Mutating an antibody Fv against a histidine kinase

The target, a histidine kinase sequence from a Chloroflexota bacterium: MTDTAEHRAMADTAEQLRRLKNTIMGASHRLSLLSRSPELARESDTLRQIAMELQSNVEQLERLLASVRRGR

The starting Fv: VH: QVQLVQSGAEVKKPGSSVKVSCKASGYTFEEYVISWVRQAPGQGLEWMGRIMLALDTTNYAQKFQGRVTITADKSTSTAYMELSSLRSEDTAVYYCARQNVEDDFPDGFDYWGQGTTVTVSS VL: QSVLTQPPSASGTPGQRVTISCSGSSSFIDDAFINWYQQLPGTAPKLLIYDNNKRPRGVPDRFSGSKSGTSASLAISGLQSEDEADYYCAAYDDDIRAYVFGGGIKLTVL

In silico complex, binder last:
Amino acid sequence: MTDTAEHRAMADTAEQLRRLKNTIMGASHRLSLLSRSPELARESDTLRQIAMELQSNVEQLERLLASVRRGR
Amino acid sequence: QVQLVQSGAEVKKPGSSVKVSCKASGYTFEEYVISWVRQAPGQGLEWMGRIMLALDTTNYAQKFQGRVTITADKSTSTAYMELSSLRSEDTAVYYCARQNVEDDFPDGFDYWGQGTTVTVSS
Amino acid sequence: QSVLTQPPSASGTPGQRVTISCSGSSSFIDDAFINWYQQLPGTAPKLLIYDNNKRPRGVPDRFSGSKSGTSASLAISGLQSEDEADYYCAAYDDDIRAYVFGGGIKLTVL
Repeated sequence: MTDTAEHRAMADTAEQLRRLKNTIMGASHRLSLLSRSPELARESDTLRQIAMELQSNVEQLERLLASVRRGR
Repeated sequence: QVQLVQSGAEVKKPGSSVKVSCKASGYTFEEYVISWVRQAPGQGLEWMGRIMLALDTTNYAQKFQGRVTITADKSTSTAYMELSSLRSEDTAVYYCARQNVEDDFPDGFDYWGQGTTVTVSS
Repeated sequence: QSVLTQPPSASGTPGQRVTISCSGSSSFIDDAFINWYQQLPGTAPKLLIYDNNKRPRGVPDRFSGSKSGTSASLAISGLQSEDEADYYCAAYDDDIRAYVFGGGIKLTVL
């Protein structure tokens, strides 16, 4: 594999990872909105906890993306 | 029709604080993120921070850490930005802007307030 | 210095195609989601391009975005006098967990 092909493959992979990070942020956001639903009042604390855990994972992915960018 | 309407111009002395409001209408307020961006006279745009309304979480640019506080009142669909320990360099137009947080969170600011001029003079 | 760098000005004549540039390191540009904003004199910025090359509703297709290598570009075809404005590129920088703007470029239509 040439250096140019490796560079493109890494850039494409980093872009996919950034899109996944954004998708997880969106899922966390939607779970938080659902936690305020009166239909799920009994599950509210669990939904908020899951949303906050996903947000923590988003922060980890941001650090990973920064590390991947620095290694290039 | 999405609209962000900001509070009026402010004249402040150095060392004081300013709190700018941003009232949203035409959409479900807590489904979005509100960012604050400022622009000093003759200068470019500078991002200050954001609030993710669904999570009640904030991010601030390092330059403003410790001086900026972004809050919201969901019952009035209003976001606020407070900047403390004002200096002459804080003279700027302050904008609020809405960010989309859908599946492909594109980070774009799709609607902006009209801007609030803050003048810091001795 | 800014992660995203723009020249201070550009010019074109009505009907021409002009390209407005935004530079950064290849490691930043390669995986960034570049947004473009138009700011008419005395007004708030307006989102023109997002996700490198996508247009919001209401933005004419004579505005297009692209990126390659160390550069992102905004192309304006069929240049009109009302296109005279400041243009900013922007992206989220994971390293500092902040949005960053280029310095802006003043486009003059002659």

The site is largely helical. VH sits over target H29, L33 and R36, while VL faces R18, R19 and the stretch from E62 to R72. Binder residues are marked VH or VL, unmarked residues belong to the target, and numbering is sequential along each chain. All structures and outcomes here are computed, not measured. Each mutant is built on and compared with the reference, the best design so far.

1. VH E31 touches H29 and L33, VH V101 touches H29, and VL F33 lies against E15, R18 and R19. What does VH E31I + VH V101S + VL F33K do? Result: Predicted affinity decreases sharply. The mutant cannot be placed reliably, so contacts offer no explanation, though lysine beside two arginines may be repelled.

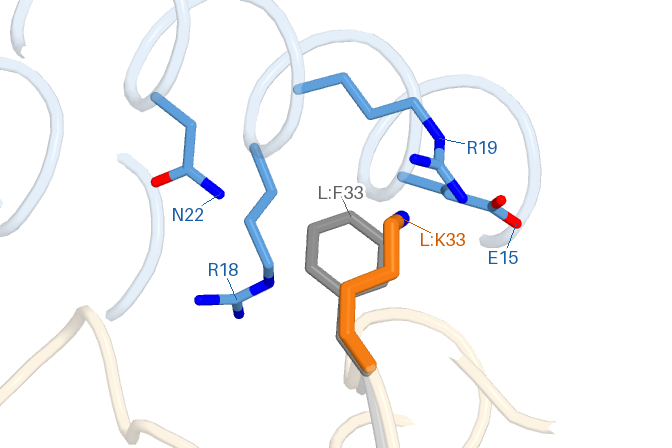
VL F33K, overlaid on the reference pose near E15, R18 and R19, with the old side chain gray, the new one orange and target residues blue. Only one of the repeated predictions is pictured each time, with dashes for its possible hydrogen bonds; the discussion ignores those that don't recur across predictions.

2. VL F33 rests on E15, R18 and R19, while VL Y92 and VL R97 engage E62. How does VL F33K + VL Y92W + VL R97N fare? Result: It badly underperforms in silico. Again no dependable pose emerges, casting suspicion on the shared lysine mutation.

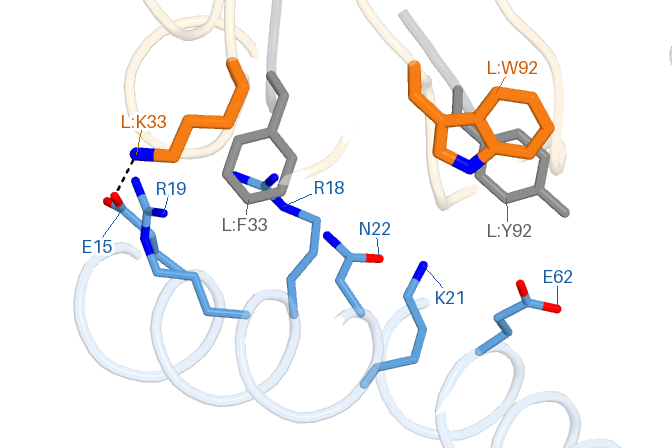
VL F33K + VL Y92W near R18, R19 and E62.

3. VH D56 pairs with R36, VH D104 has no steady partner, and VL F33 covers E15, R18 and R19. What about VH D56W + VH D104Q + VL F33Y? Result: The combination is expected to hurt. Tryptophan and glutamine only graze the target, and tyrosine loses E15. Losing the salt bridges from VH D56 to R36 and VH E102 to R30 may contribute.

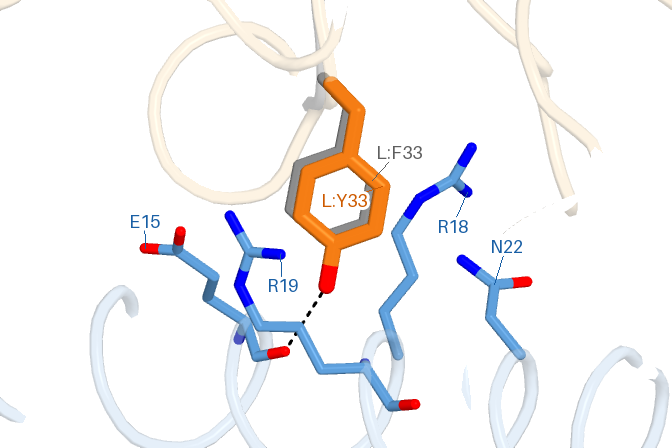
VL F33Y beside E15, R18 and R19.

4. VH L55 touches S32 and Q55, and VL S27 has backbone hydrogen bonds with R69 and R72. What follows from VH L55F + VL S27Y? Result: Predicted affinity increases, and this mutant becomes the reference. Phenylalanine additionally reaches S28, H29 and A51, while tyrosine meets H7 and R72. Both rings plausibly cover more surface, but their effects cannot be separated.

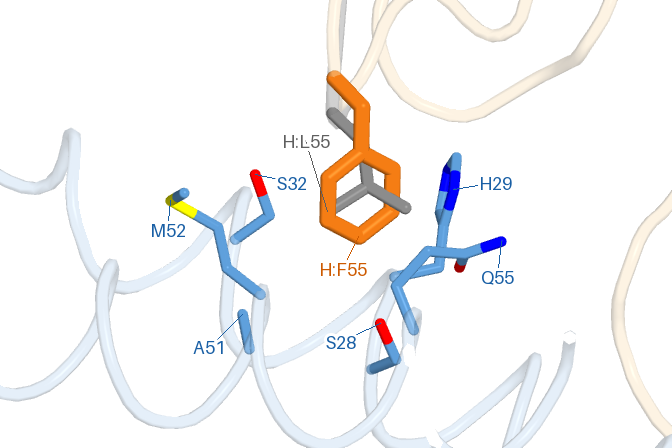
VH L55F among S28, H29, S32, A51 and Q55.

5. VH F55 now spans that patch, and VL F33 still meets E15, R18 and R19. How does VH F55Q + VL F33Y compare? Result: It underperforms in silico by a wide margin. Glutamine keeps only H29, and tyrosine only R19. Both positions seem to prefer a nonpolar ring.

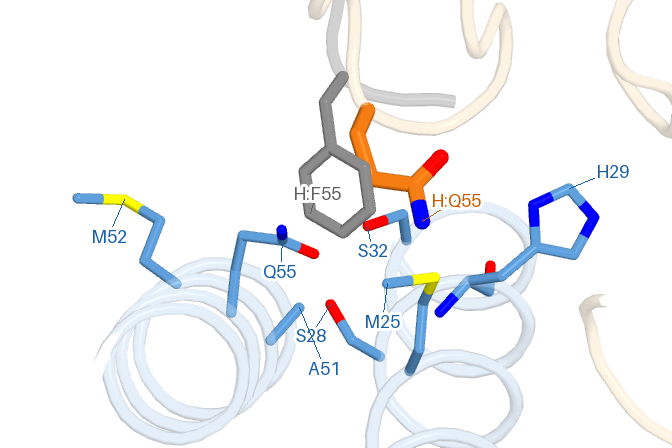
VH F55Q with S28, H29, S32, A51 and Q55.

6. VH A54 touches H29 and has backbone hydrogen bonds with S32 and R36; VL D30 touches A11 and pairs with R72. What does VH A54L + VL D30L do? Result: Predicted affinity decreases. Both leucines make close contacts, but those hydrogen bonds and the salt bridge disappear. Added nonpolar contact apparently fails to compensate.

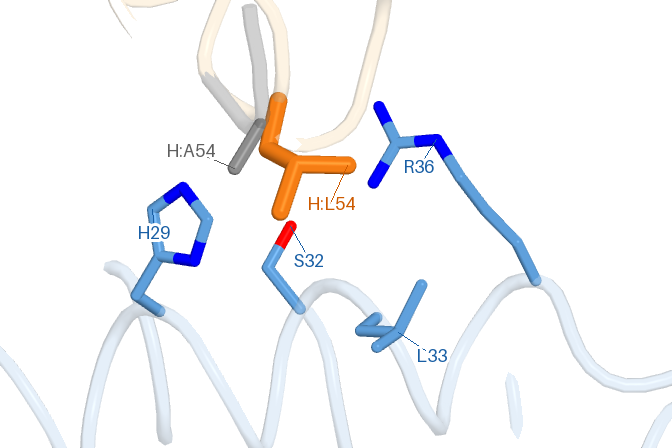
VH A54L beside H29, S32, L33 and R36.

7. VL Y92 hydrogen-bonds to E62, and VL D94 forms salt bridges with R18 and K21. What happens with VL Y92M + VL D94V? Result: The mutant underperforms in silico. Methionine gives up E62 for a backbone hydrogen bond with R18, and valine merely brushes its neighbors. Removing an acid from this basic patch is a likely cost.

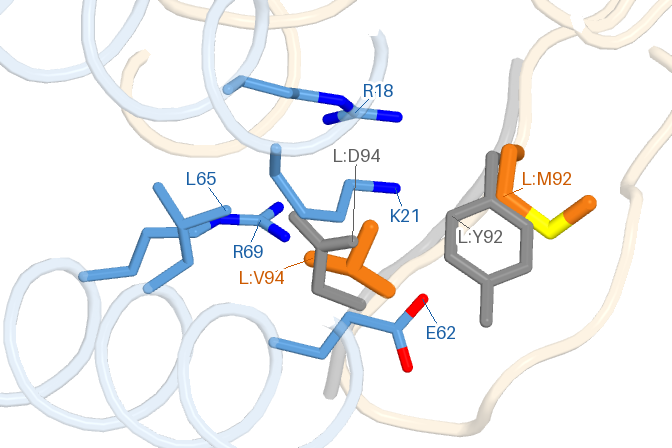
VL Y92M + VL D94V near R18, K21 and E62.

8. VH A54 sits against H29, S32 and R36, and VL R97 pairs with E62. What is the effect of VH A54Q + VL R97H? Result: Predicted affinity decreases steeply. Glutamine hydrogen-bonds to H29, but the backbone bonds with S32 and R36 vanish. Histidine holds E62 by a hydrogen bond alone. As with leucine, bulk at VH 54 may displace the backbone.

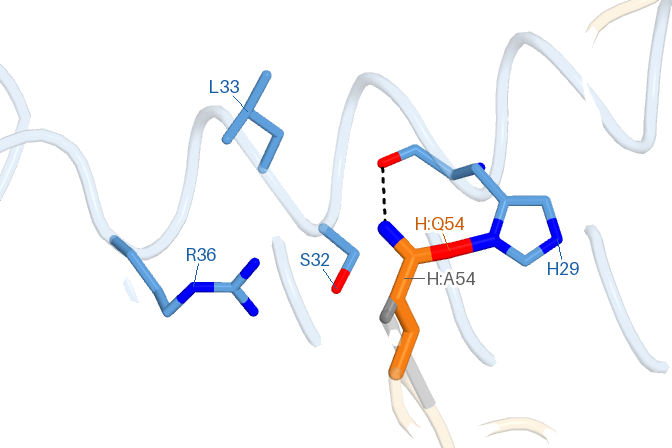
VH A54Q with H29, S32, L33 and R36.

9. VL D94 pairs with R18 and K21, and VL R97 with E62. How does VL D94E + VL R97E fare? Result: Predicted affinity is about unchanged, and the reference stays. VL E94 adds a salt bridge with R69, while VL E97 has no steady contact. A gain and a loss may cancel, or both may matter little.

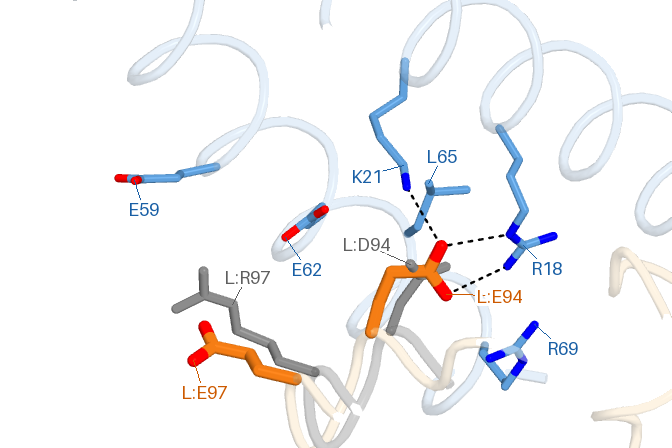
VL D94E + VL R97E near R18, K21, E62 and R69.

10. VH D104 lacks a steady partner, while VL D30 contacts A11 and R72. What does VH D104P + VL D30E bring? Result: It outperforms the reference in silico and replaces it. Glutamate keeps both partners and hydrogen-bonds to H7; proline makes no lasting contact. Salt bridges also appear from VH E31 to R30 and VL K67 to E15. Longer reach, a stiffer loop or both could be responsible.

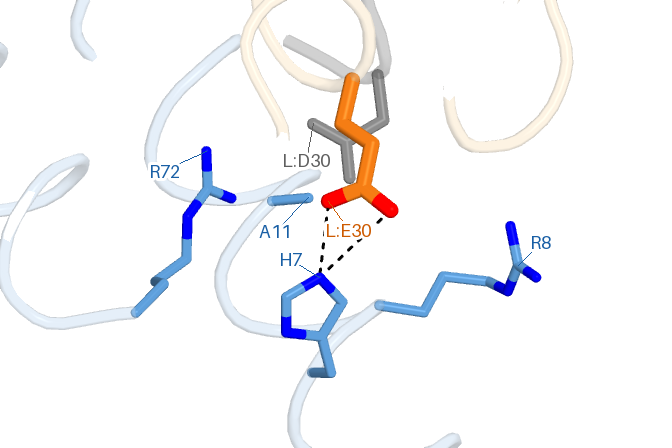
VL D30E beside H7, A11 and R72.

11. VL F33 lies on E15, R18 and R19, and VL D94 pairs with R18 and K21. What about VL F33R + VL D94E? Result: This pair is expected to hurt. Glutamate again reaches R69, but arginine loses E15 and puts positive charge beside R19. Repulsion is the likelier cause, since VL D94E was tolerated in mutant 9.

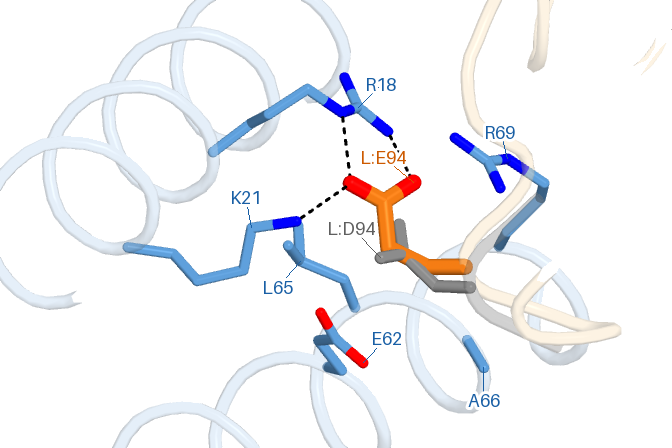
VL D94E among R18, K21, E62, L65 and R69.

12. VH V101 touches M25 and H29, and VL D94 bridges R18 and K21. What comes of VH V101F + VL D94G? Result: A large decrease in predicted affinity follows. The pose is too uncertain to read contacts from. Phenylalanine may crowd the helix, while glycine removes a charge and may loosen its loop.

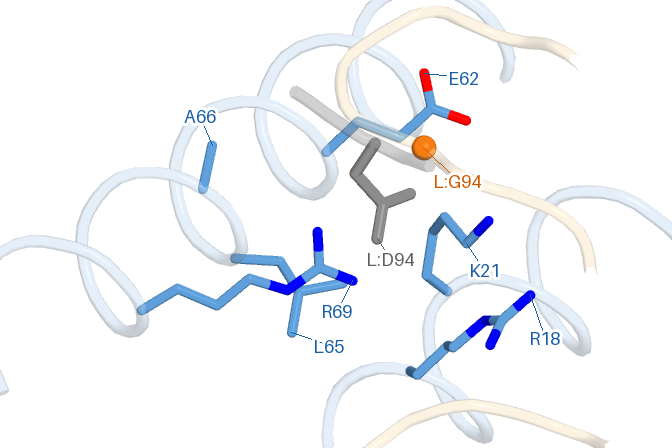
VL D94G near R18, K21 and E62.

13. VH N100 has no steady contact, VH P106 grazes N22, and VL D95 touches A66 and pairs with R70. How does VH N100D + VH P106T + VL D95E compare? Result: These mutations are expected to help, and all enter the reference. Glutamate keeps the same partners, and neither new VH residue steadily touches the target. Nearby VH P104, however, gains backbone hydrogen bonds with R19 and N22, suggesting that the loop settles differently.

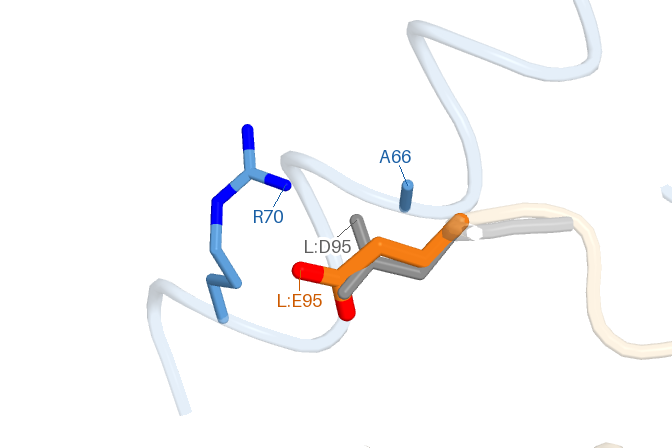
VL D95E beside A66 and R70.

14. VH E102 touches G26, hydrogen-bonds to H29 and pairs with R30; VH P104 contacts R19, N22 and T23. What does VH E102Q + VH P104Y do? Result: Predicted affinity decreases. Both new residues only skim the target, and VH E31 also loses R30. The loop probably benefits from the acid, the proline's shape or both.

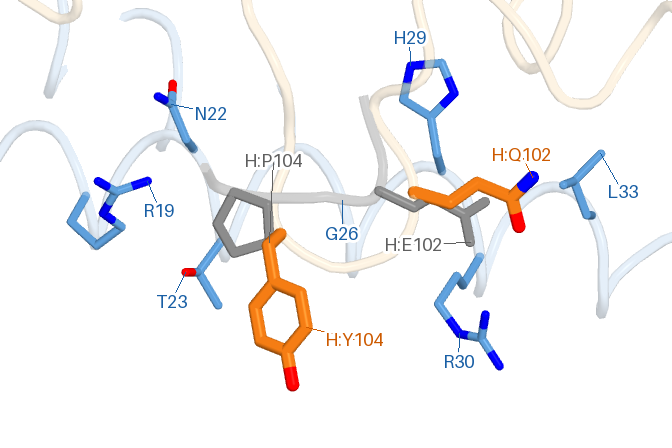
VH E102Q + VH P104Y near R19, N22, H29 and R30.

15. VL F33 covers E15, R18 and R19, and VL Y92 hydrogen-bonds to E62. What happens with VL F33K + VL Y92H? Result: The mutant underperforms severely in silico. Like the others carrying VL F33K, it has no reliable pose, which fits charge repulsion without proving it.

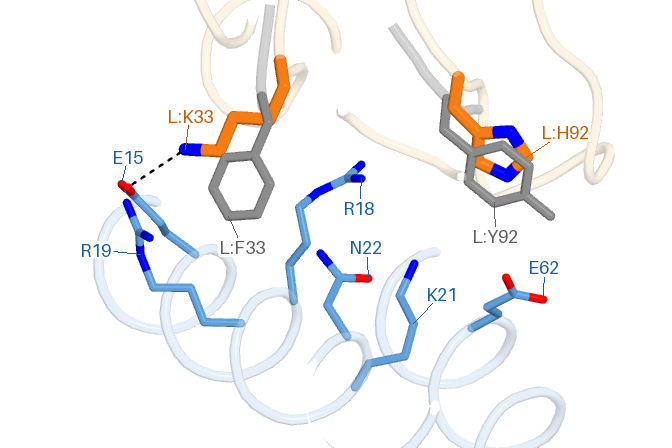
VL F33K + VL Y92H with E15, R18, R19 and E62.

The best design is mutant 13, which far outperforms the start in silico. It carries VH L55F + VH N100D + VH D104P + VH P106T + VL S27Y + VL D30E + VL D95E.

Its sequences: VH: QVQLVQSGAEVKKPGSSVKVSCKASGYTFEEYVISWVRQAPGQGLEWMGRIMLAFDTTNYAQKFQGRVTITADKSTSTAYMELSSLRSEDTAVYYCARQDVEDPFTDGFDYWGQGTTVTVSS VL: QSVLTQPPSASGTPGQRVTISCSGSSYFIEDAFINWYQQLPGTAPKLLIYDNNKRPRGVPDRFSGSKSGTSASLAISGLQSEDEADYYCAAYDDEIRAYVFGGGIKLTVL

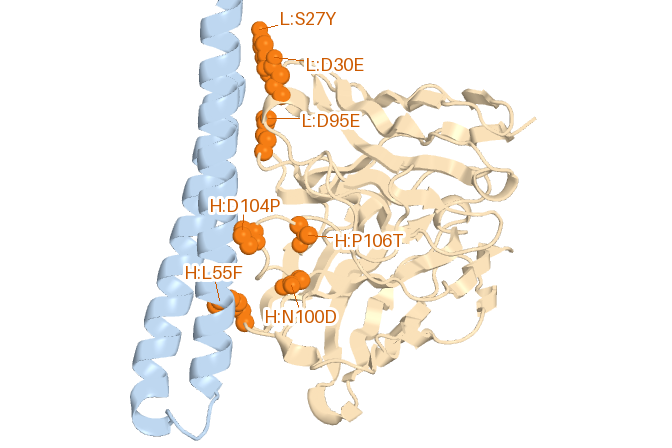
The final complex, with the target pale blue, the binder pale orange and side chains that differ from the start as orange spheres.

What does this target want? Mutations always came in groups, so preferences at single positions are inferences. The predictions favor acids facing its basic residues: VH E102 at R30, VL E30 at R72, aspartate or glutamate at VL 94 for R18 and K21, and VL E95 at R70. VL D31, never mutated, pairs with R18, R69 and R72. They also favor aromatic rings at VH F55, VL Y27 and VL F33, with VL Y92 retained against E62. Small VH A54 and rigid VH P104 appear to suit places where backbone hydrogen bonds form.

The predictions disfavor positive charge at VL 33, where even tyrosine appears only in underperforming mutants. They also argue against bulk at VH 54, glutamine at VH 55, and trading salt-bridging acids for neutral side chains.